# Reading a Helical, Charge-Rich Surface with a Nanobody

On one helix of this target sits an arginine that the starting binder approaches from three places at once: a glutamine in its first loop, a leucine in its framework and an aspartate in its third loop. An arginine like that offers a binder two things, a positive charge to pair with and a long, flat side chain to lie against. Around it are more arginines, many glutamates and a few greasy residues.

The target is a bacterial protein of the DUF892 family, and the binder is a nanobody. Structures and outcomes here were all computed, not measured: the effect of each sequence change was inferred from how a structure prediction model rated the interface.

Target sequence: MHDRHREHGPEKSAEAVSGIVKLRKMAEHWISHNEEHARAYRLWASRAREAGCEEPGEILEEIASEIAEQNERFMKIIHIIDSADRAD

Starting binder sequence: QVQLVESGGGLVQPGGRLRLSCAASGFFFPIYGMQWYRQSPGTERELVAAINKFGDKADYGDSVKGRFTISRDNAKTTVYLEMNSLKPEDTATYYCSADVGRRQYWGRGTQVTVSS

Predicted complex (target, then binder):
């Protein structure tokens, strides 16, 4: 009995560990990318308000704040991964 | 409770410089972007500068770009604004700001007055 297919054993395989490491790296990337967007939205909000476009400016500020909260959720993903790795 | 406390404002002559500080507490500072805003009486508040959580990328309002520099020290939970080549138009109350959760928090502000 055996298979030629790759099977992950019941313990963490090299592929599973690599996937978790990649997920952590992706979450850090998404946070960084979102920070760039949020800063751009606040800059354009300021330009919009100076041009007399008050409502678009307010909406952009709200979007930037929502992005900040989204990044808190990505940090939670990183925290969960880091806590599992430490094995308590 | 989120607290932001600005300091370093004052009276300065045109062409002068000032360094503002904002001491932050009540949240986990290293994971949040920080901003400086300013406001003169009778006007809307204006973005001056914004910095990412790492301190390695920043954006500036059009009227201050090239003259002001935002920076942060995560170990001291402090954000800074170095202001050079100050002009009378820079006269305003300067506010430190952060988005924590879905809420934007503000300090009480520090006054900067540029007058010849």
């Amino acid at each position: 009995m055996h298979d030629r297919h790759r099977e992950h054993g019941p313990e963490k395989s090299a592929e599973a560990v690599s996937g978790i490491v990649k997920l952590r790296k992706m979450a850090e990337h998404w946070i960084s990318h979102n920070e760039e967007h949020a800063r751009a939205y606040r800059l354009w909000a300021s330009r919009a308000r100076e041009a007399g476009c008050e409502e678009p400016g307010e909406i952009l500020e709200e979007i930037a704040s929502e992005i900040a909260e989204q990044n808190e959720r990505f940090m939670k993903i990183i925290h969960i991964i880091d806590s599992a790795d430490r094995a308590d | 409770q989120v607290q932001l406390v600005e300091s370093g404002g004052g009276l300065v002559q045109p062409g002068g410089r000032l360094r503002l500080s904002c001491a932050a507490s009540g949240f986990f500072f290293p994971i949040y972007g920080m901003q400086w805003y300013r406001q003169s009486p009778g006007t809307e508040r204006e973005l001056v500068a914004a910095i990412n959580k790492f301190g390695d990328k920043a954006d500036y309002g059009d009227s201050v770009k090239g003259r002001f520099t935002i920076s942060r020290d995560n170990a001291k939970t402090t954000v800074y604004l170095e202001m050079n080549s100050l002009k009378p138009e820079d006269t305003a109350t300067y506010y430190c700001s952060a988005d924590v959760g879905r809420r934007q928090y503000w300090g009480r502000g520090t006054q900067v007055t540029v007058s010849s």

Numbering simply runs along each chain as shown, not by an antibody scheme.

## The starting interface

The arginine described above is the target's Arg42. In the starting model, the binder's Gln35 (CDR1) and Leu47 (framework) lay against it, while Asp99 (CDR3) formed a salt bridge with it. Nearby, the binder's Asp59 (CDR2) paired with the target's Arg39. On the other side of the site, the binder's Ile31 and Tyr32 (CDR1) met the target's Met75 and Glu72. This design was the first current lead.

## CDR3 and its neighbors in CDR1 and CDR2

Step 1 changed Gln104 to Arg in CDR3. The predicted binding strength of this variant seemed lower than the current lead's, so the lead stayed as it was. Gln104 had made no steady contact with the target, and the model did not settle on a reliable placement for Arg104. The contacts therefore don't explain the drop.

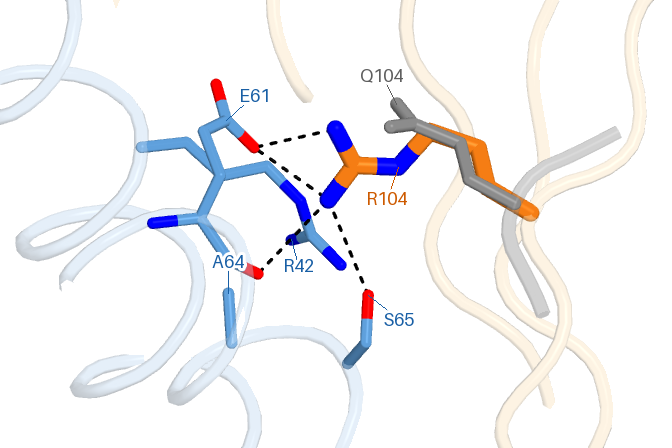
The binder's Gln104 to Arg edit, with the old side chain in gray, the new one in orange and the target's Arg42, Glu61, Ala64 and Ser65 in blue. Throughout, dashed lines are the polar contacts of just the one model drawn; some don't hold up in repeat predictions, and the text doesn't count them.

Step 2 combined Ile31 to Leu, Tyr32 to Leu, Asn52 to Asp and Gly101 to Asn. With these four edits in the binder, it was likely a poorer binder than the current lead, which was kept. Before, Ile31 packed against the target's Met75, Tyr32 packed against and hydrogen-bonded to Glu72, Asn52 touched Glu35, and the backbone of Gly101 hydrogen-bonded to Glu72. The new contacts could not be read with confidence. One likely contributor is that leucine has no polar group with which to replace tyrosine's hydrogen bond, though the edits can't be separated.

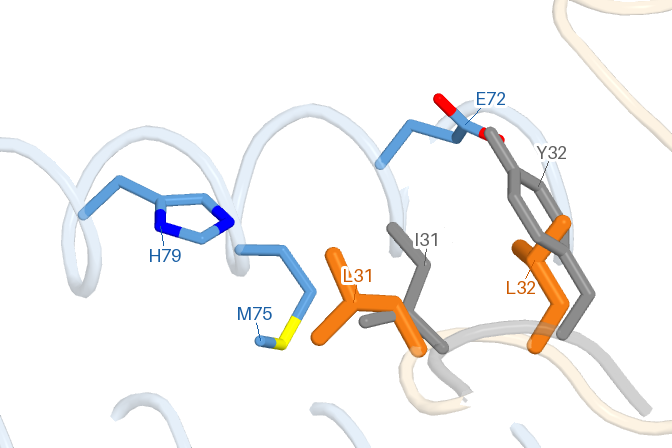
The binder's Ile31 to Leu and Tyr32 to Leu edits, near the target's Glu72, Met75 and His79.

Step 3 combined Ile31 to Leu, Gly33 to Arg, Ala50 to Gln and Asp99 to Asn. The mutant was expected to bind the target less avidly than the current lead, and none of its edits was kept. Ile31 had packed against the target's Met75, Gly33 had only grazed Glu35, and Ala50 had rested on Arg39. Asp99 had paired with Arg42 while also packing against and hydrogen-bonding to Ser65. The new arrangement was uncertain, but asparagine carries no charge, so the loss of the pairing with Arg42 may have contributed.

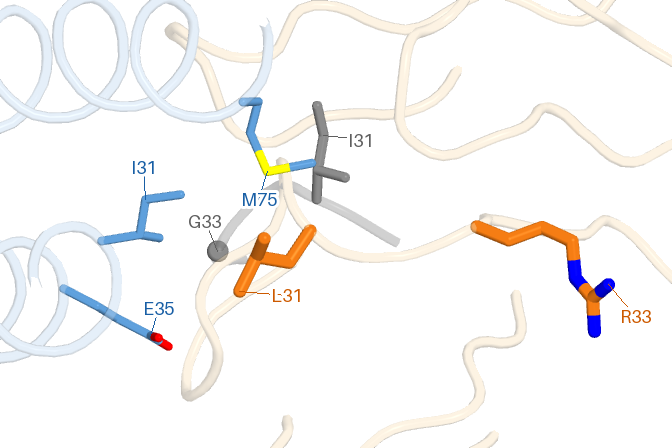
The binder's Ile31 to Leu and Gly33 to Arg edits, near the target's Ile31, Glu35 and Met75.

Step 4 paired Ala58 to Tyr in CDR2 with Asp99 to Gln in CDR3. Relative to the current lead, this made the predicted interaction with the target weaker, and the lead stood. Ala58 had made only slight contact with the target's Arg39, whereas Asp99 held the salt bridge to Arg42 and the contacts with Ser65. No dependable new contacts emerged. Glutamine is neutral too, so a lost charge pair is again a reasonable inference, but the much larger Tyr58 may share the blame.

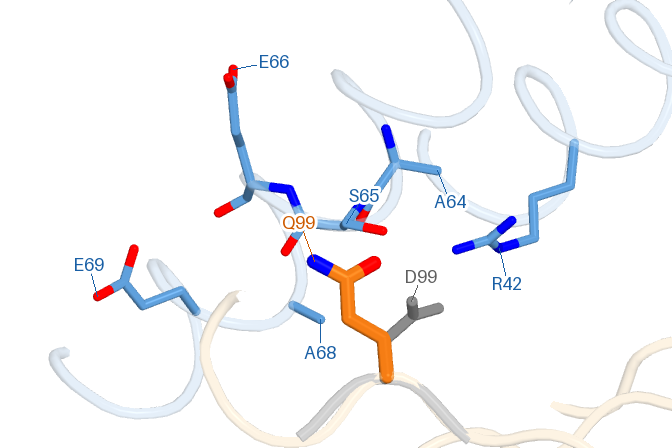
The binder's Asp99 to Gln edit, laid onto the earlier design's pose, near the target's Arg42, Ala64, Ser65, Glu66, Ala68 and Glu69.

Step 5 changed Val100 to Lys in CDR3. The predicted binding strength seemed lower than the current lead's, and valine was retained. Val100 had only brushed the target's Glu72. A lysine near a glutamate might look attractive on charge alone, yet the model gave no trustworthy placement for it, and the contacts don't say why it fared worse.

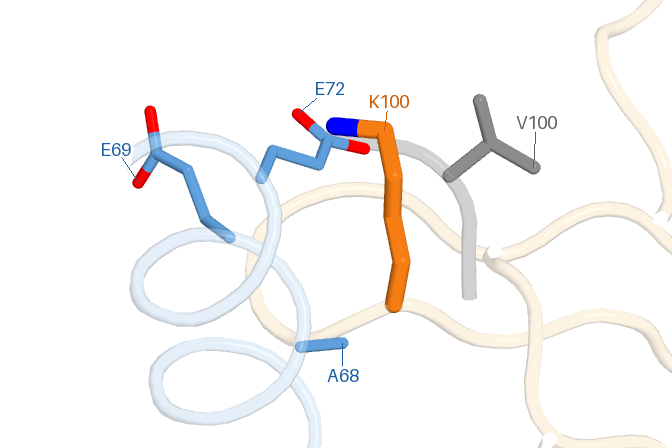
The binder's Val100 to Lys edit, laid onto the earlier design's pose, near the target's Ala68, Glu69 and Glu72.

Step 6 combined Ile31 to Val, Asp59 to Asn, Val100 to Glu and Gly101 to Lys. With all four in the binder, it was likely a poorer binder than the current lead, which remained the starting design. Ile31 had packed against the target's Met75, Asp59 had paired with Arg39, Val100 had lightly touched Glu72, and the backbone of Gly101 had hydrogen-bonded to Glu72. The replacements' contacts were unclear. Asparagine at 59 gives up the negative charge facing Arg39, a plausible part of the loss, but nothing here isolates it.

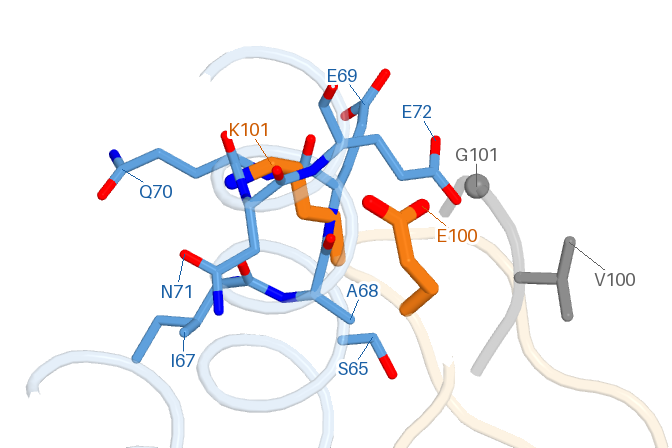
The binder's Gly101 to Lys and Val100 to Glu edits, laid onto the earlier design's pose, near target residues including Ser65, Ala68, Glu69 and Glu72.

## The arginine patch under CDR1

Step 7 changed Gln35 to Trp. The mutant was expected to bind the target more avidly than the current lead, and Trp35 was carried forward. Gln35 had packed only against the target's Arg42, while Trp35 packed against Ala38, Arg39 and Arg42. Elsewhere, the binder's Tyr37 gained a hydrogen bond to the target's Glu61, and Asp99 traded its packing on Ser65 for packing on Ala68. The binder's Glu44 no longer packed against Glu54. The likely reason for the gain is tryptophan's broad aromatic surface, which covers more of the arginine patch.

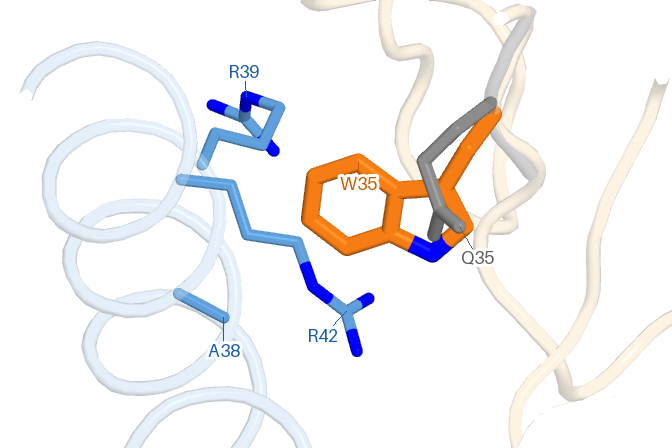
The binder's Gln35 to Trp edit, near the target's Ala38, Arg39 and Arg42.

## The glutamates facing CDR2

Step 8 paired Lys53 to Arg in CDR2 with Val100 to Ile in CDR3. Relative to the current lead, this made the predicted interaction with the target far stronger, and both edits were carried forward. Lys53 had formed a salt bridge with the target's Glu28 and packed against Glu35. Arg53 paired with both glutamates, packed against Ile31, Glu35 and Met75, and added a backbone hydrogen bond to Glu35. Ile100 touched Glu72 as lightly as valine had. The contacts point toward arginine's second charge pair as the source of the gain, but this step alone can't assign the credit.

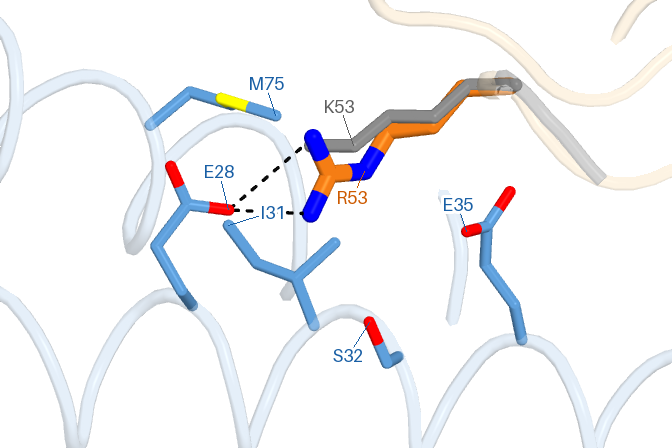
The binder's Lys53 to Arg edit, near the target's Glu28, Ile31, Ser32, Glu35 and Met75.

Step 9 combined Phe28 to Asp in CDR1 with Arg53 to Leu. The predicted binding strength seemed far lower than the current lead's, so Phe28 and Arg53 stayed. Position 28 made no steady contact with the target before or after. Leu53 still packed against the target's Ile31, Glu35 and Met75, but both salt bridges and the backbone hydrogen bond were gone. New contacts appeared elsewhere: the binder's Asn52 on Glu35, Phe54 on Ile31, and Arg102 paired with Glu66. They evidently didn't compensate in the prediction, perhaps because leucine has no charge to offer the two glutamates.

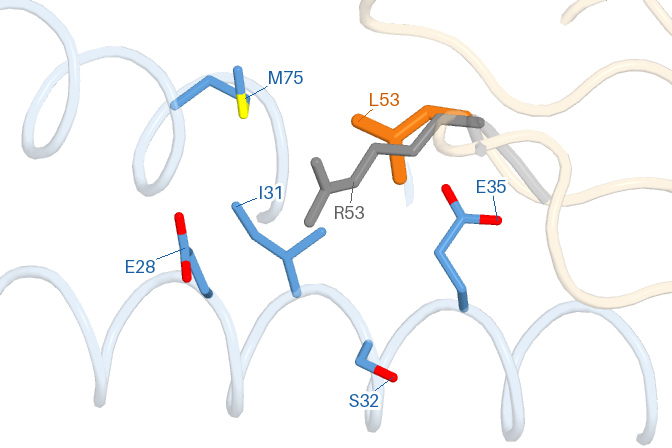
The binder's Arg53 to Leu edit, near the target's Glu28, Ile31, Ser32, Glu35 and Met75.

Step 10 made Arg53 to Leu by itself. With this single edit in the binder, it was likely a far poorer binder than the current lead, which was unchanged. The arginine's contacts were those just described, with Glu28 and Glu35 at their center. This time the model found no reliable arrangement for the leucine. The step does isolate the position: swapping Arg53 for leucine was enough to bring a large predicted loss, which fits the missing charge.

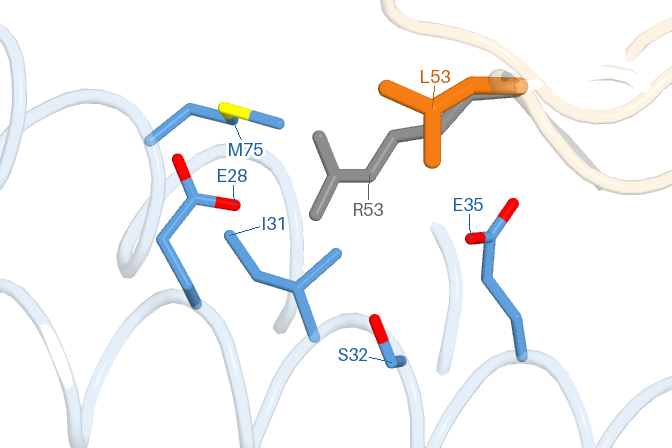
The binder's Arg53 to Leu edit, laid onto the earlier design's pose, near the target's Glu28, Ile31, Ser32, Glu35 and Met75.

## Small side chains, Glu35 and Glu69

Step 11 combined Phe28 to Tyr, Gly33 to Ser, Arg102 to Ser and Arg103 to Lys. The mutant was expected to bind the target more avidly than the current lead, and all four edits were carried forward. Ser33 hydrogen-bonded to the target's Glu35, which Gly33 had barely met. At 102, arginine's salt bridge with Glu69 gave way to a serine hydrogen bond, with packing on Glu69 retained. Positions 28 and 103 made no steady contact either way. The binder's Asn52 gained packing on Glu35, while Lys57 lost its salt bridge with Glu36. The new bond from Ser33 may have helped, but the four edits weren't separated.

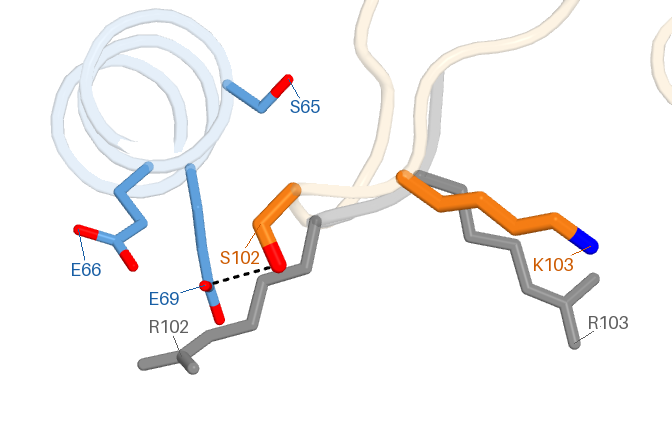
The binder's Arg102 to Ser and Arg103 to Lys edits, near the target's Ser65, Glu66 and Glu69.

Step 12 changed Ser102 to Gly. Relative to the current lead, this made the predicted interaction with the target neither clearly stronger nor weaker, and serine was kept. Ser102 had hydrogen-bonded to and packed against the target's Glu69; Gly102 only skimmed Glu69 and Glu72. The inference is that serine's side chain contributes little here.

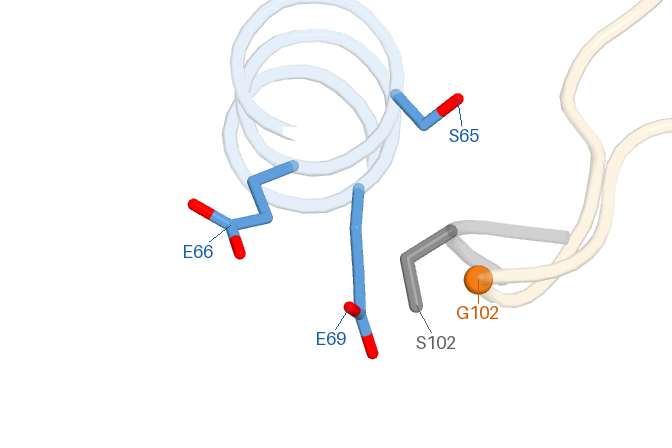
The binder's Ser102 to Gly edit, near the target's Ser65, Glu66 and Glu69.

## Polar anchors across the three loops

Step 13 combined Tyr32 to Leu, Lys57 to Ile, Asp59 to Thr and Ser102 to Phe. The predicted binding strength seemed far lower than the current lead's, and none of the four was adopted. Tyr32 had hydrogen-bonded to the target's Glu72, and Lys57 had barely reached Arg39. Asp59 had paired with Arg39 and packed against it and Leu43, while Ser102 had bonded to Glu69. The new contacts were unresolved. Threonine's lack of charge opposite Arg39 probably hurt, without accounting for the whole result.

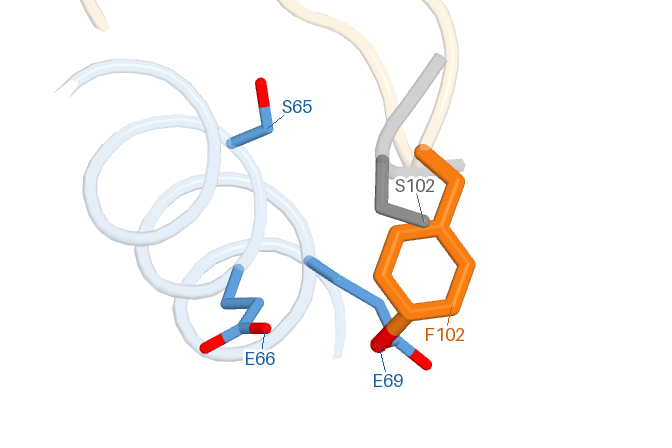
The binder's Ser102 to Phe edit, near the target's Ser65, Glu66 and Glu69.

Step 14 paired Ser33 to Arg with Asp99 to Ser. With both in the binder, it was likely a far poorer binder than the current lead, which stood. Ser33 had hydrogen-bonded to the target's Glu35. Asp99 had paired with Arg42, hydrogen-bonded to Ser65, and packed against Ser65 and Ala68. No replacement contacts could be trusted. Serine cannot restore aspartate's charge pair with Arg42, a likely contributor, though Arg33 may also have mattered.

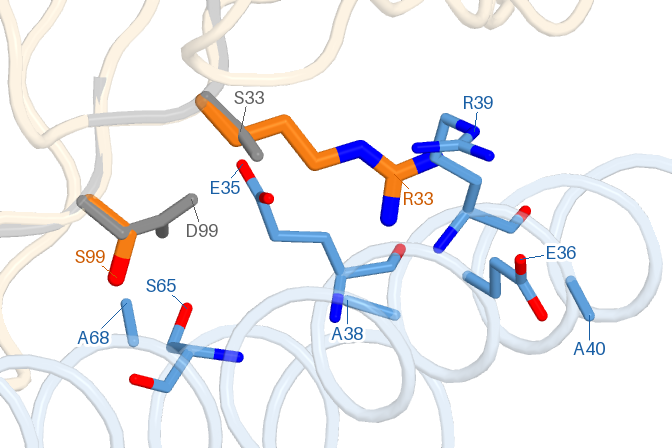
The binder's Asp99 to Ser and Ser33 to Arg edits, laid onto the earlier design's pose, near target residues including Glu35, Ala38, Arg39, Ser65 and Ala68.

Step 15 changed Gly101 to Leu in CDR3. The mutant was expected to bind the target far less avidly than the current lead, so glycine remained. The backbone hydrogen bond from position 101 to the target's Glu72 survived, and Leu101 even added packing against Glu72. The contacts therefore don't explain the loss. Leucine's extra bulk is one possible cause.

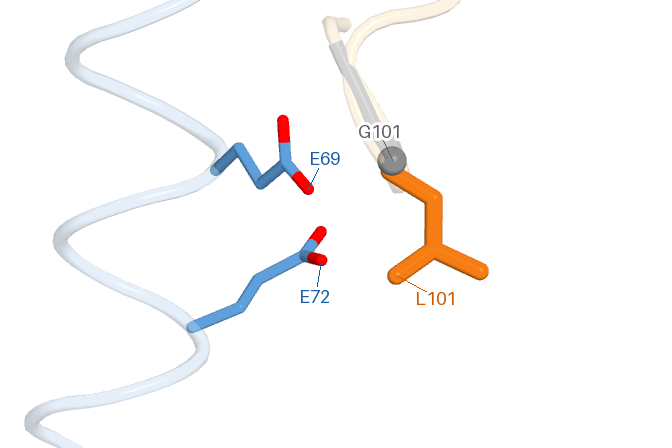
The binder's Gly101 to Leu edit, near the target's Glu69 and Glu72.

Step 16 paired Asn52 to Leu with Ser102 to Asp. Relative to the current lead, this made the predicted interaction with the target far weaker, and neither edit was kept. Asn52 had packed against the target's Glu35, and Ser102 had bonded to Glu69. The altered contacts were not clear. An aspartate near Glu69 brings two negative charges together, which may have contributed, but Leu52 can't be ruled out.

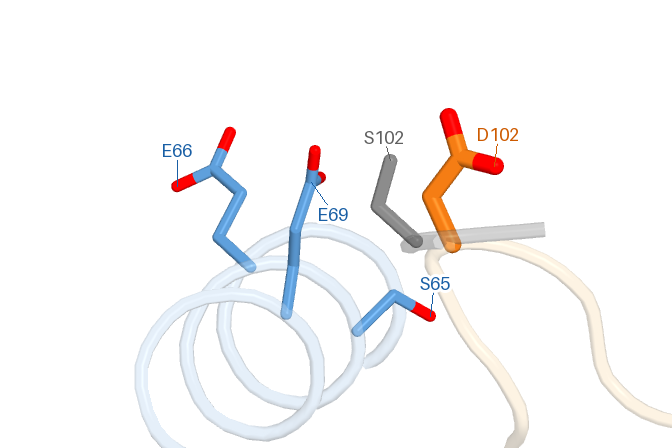
The binder's Ser102 to Asp edit, near the target's Ser65, Glu66 and Glu69.

Step 17 combined Ile31 to Phe, Ser33 to Asn, Arg53 to Lys and Asp99 to Trp. The predicted binding strength seemed far lower than the current lead's, and the lead kept all four original residues. These had held Met75, Glu35, the Glu28 and Glu35 pair, and Arg42 with its neighbors Ser65 and Ala68, respectively, on the target. The model offered no firm new placement. Tryptophan at 99 removes the charge that faced Arg42, a probable part of the loss among four simultaneous changes.

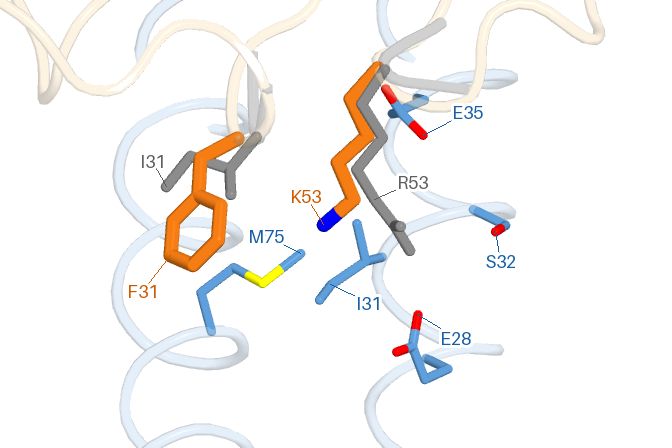
The binder's Arg53 to Lys and Ile31 to Phe edits, laid onto the earlier design's pose, near the target's Glu28, Ile31, Ser32, Glu35 and Met75.

## Aromatic cover and the space beside Glu35

Step 18 changed Trp35 to Gln. With this edit in the binder, it was likely a far poorer binder than the current lead, and tryptophan stayed. Packing shrank from the target's Ala38, Arg39 and Arg42 to Arg42 alone. The binder's Tyr37 lost a hydrogen bond to Arg42, and Asp59 lost its packing on Leu43, while the backbone of Leu47 gained a hydrogen bond to Ser46. The smaller, non-aromatic side chain probably covers the patch too sparsely.

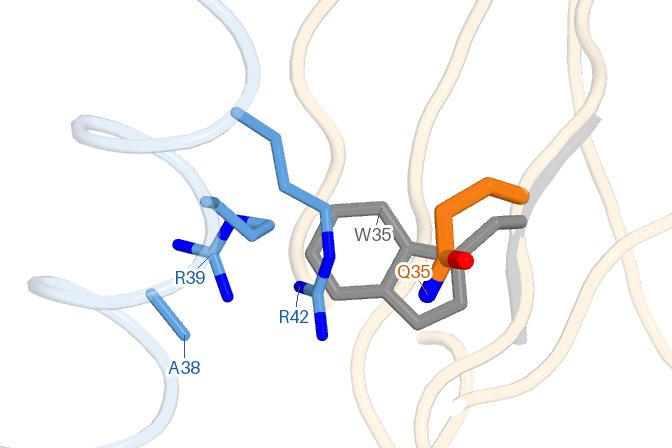
The binder's Trp35 to Gln edit, near the target's Ala38, Arg39 and Arg42.

Step 19 paired Ser33 to Phe with Phe54 to Met in CDR2. The mutant was expected to bind the target far less avidly than the current lead, and neither edit was adopted. Phe33 packed against the target's Glu35, Ala38 and Ala68, but serine's hydrogen bond to Glu35 was lost. So was the salt bridge between the binder's Arg53 and Glu35. Phe54 had barely met Glu28 and Ser32; Met54 made no steady contact. Greasy packing seems a poor exchange for polar contacts with Glu35, though the two edits were not tested apart.

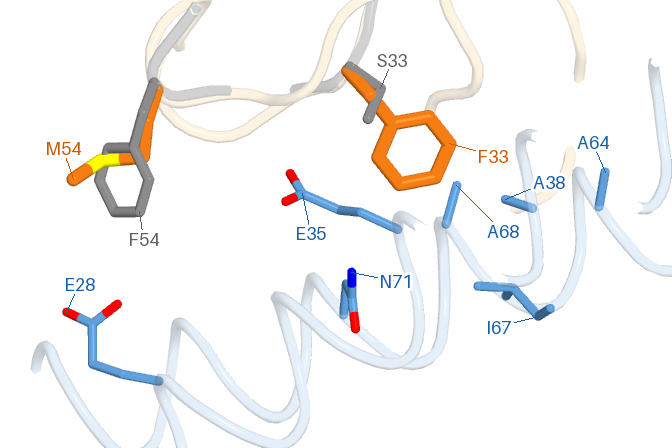
The binder's Ser33 to Phe and Phe54 to Met edits, near target residues including Glu28, Glu35, Ala38 and Ala68.

## The best design

The best design overall was the one reached at step 11. It carries Tyr28, Ser33, Trp35, Arg53, Ile100, Ser102 and Lys103, and its predicted binding was far stronger than the starting design's. The model was confident in its interface, but whether it really binds is unknown.

Final binder sequence: QVQLVESGGGLVQPGGRLRLSCAASGFYFPIYSMWWYRQSPGTERELVAAINRFGDKADYGDSVKGRFTISRDNAKTTVYLEMNSLKPEDTATYYCSADIGSKQYWGRGTQVTVSS

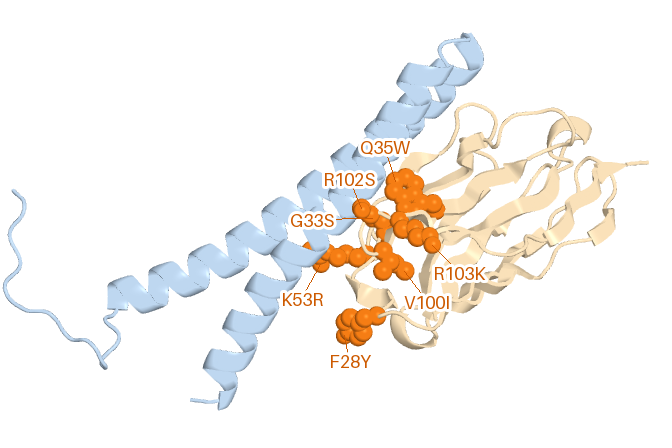
The whole final complex, with the target in pale blue, the binder in pale orange and the side chains that differ from the start shown as orange spheres.

## What this target wants from a binder

The predictions favor a binder that matches the target's charges and covers its arginines. Position 35 wants a broad aromatic: tryptophan beat glutamine when tested alone in both directions. Position 53 wants arginine, placed between Glu28 and Glu35. Leucine alone was far worse there, while the preference over lysine rests on steps with other edits.

Aspartates at 99 and 59 suit Arg42 and Arg39. Every uncharged replacement tried at either position came with a predicted loss, though always in company. Tyr32, which bonds to Glu72, and Ile31, which rests on Met75, are also best kept, with the same caution.

Position 33 seems to favor a small polar residue beside Glu35; arginine, asparagine and phenylalanine all appeared in losing combinations. Position 101 favors glycine over leucine, even with the backbone bond intact. Position 102 accepts serine or glycine about equally, while aspartate and phenylalanine there came with large losses in mixed steps.

What to avoid, then, is neutralizing the aspartates, placing greasy side chains where glutamates need a partner, and assuming that more contact means better binding. Nor is a residue without steady contacts free to change, as Gln104 to Arg suggested.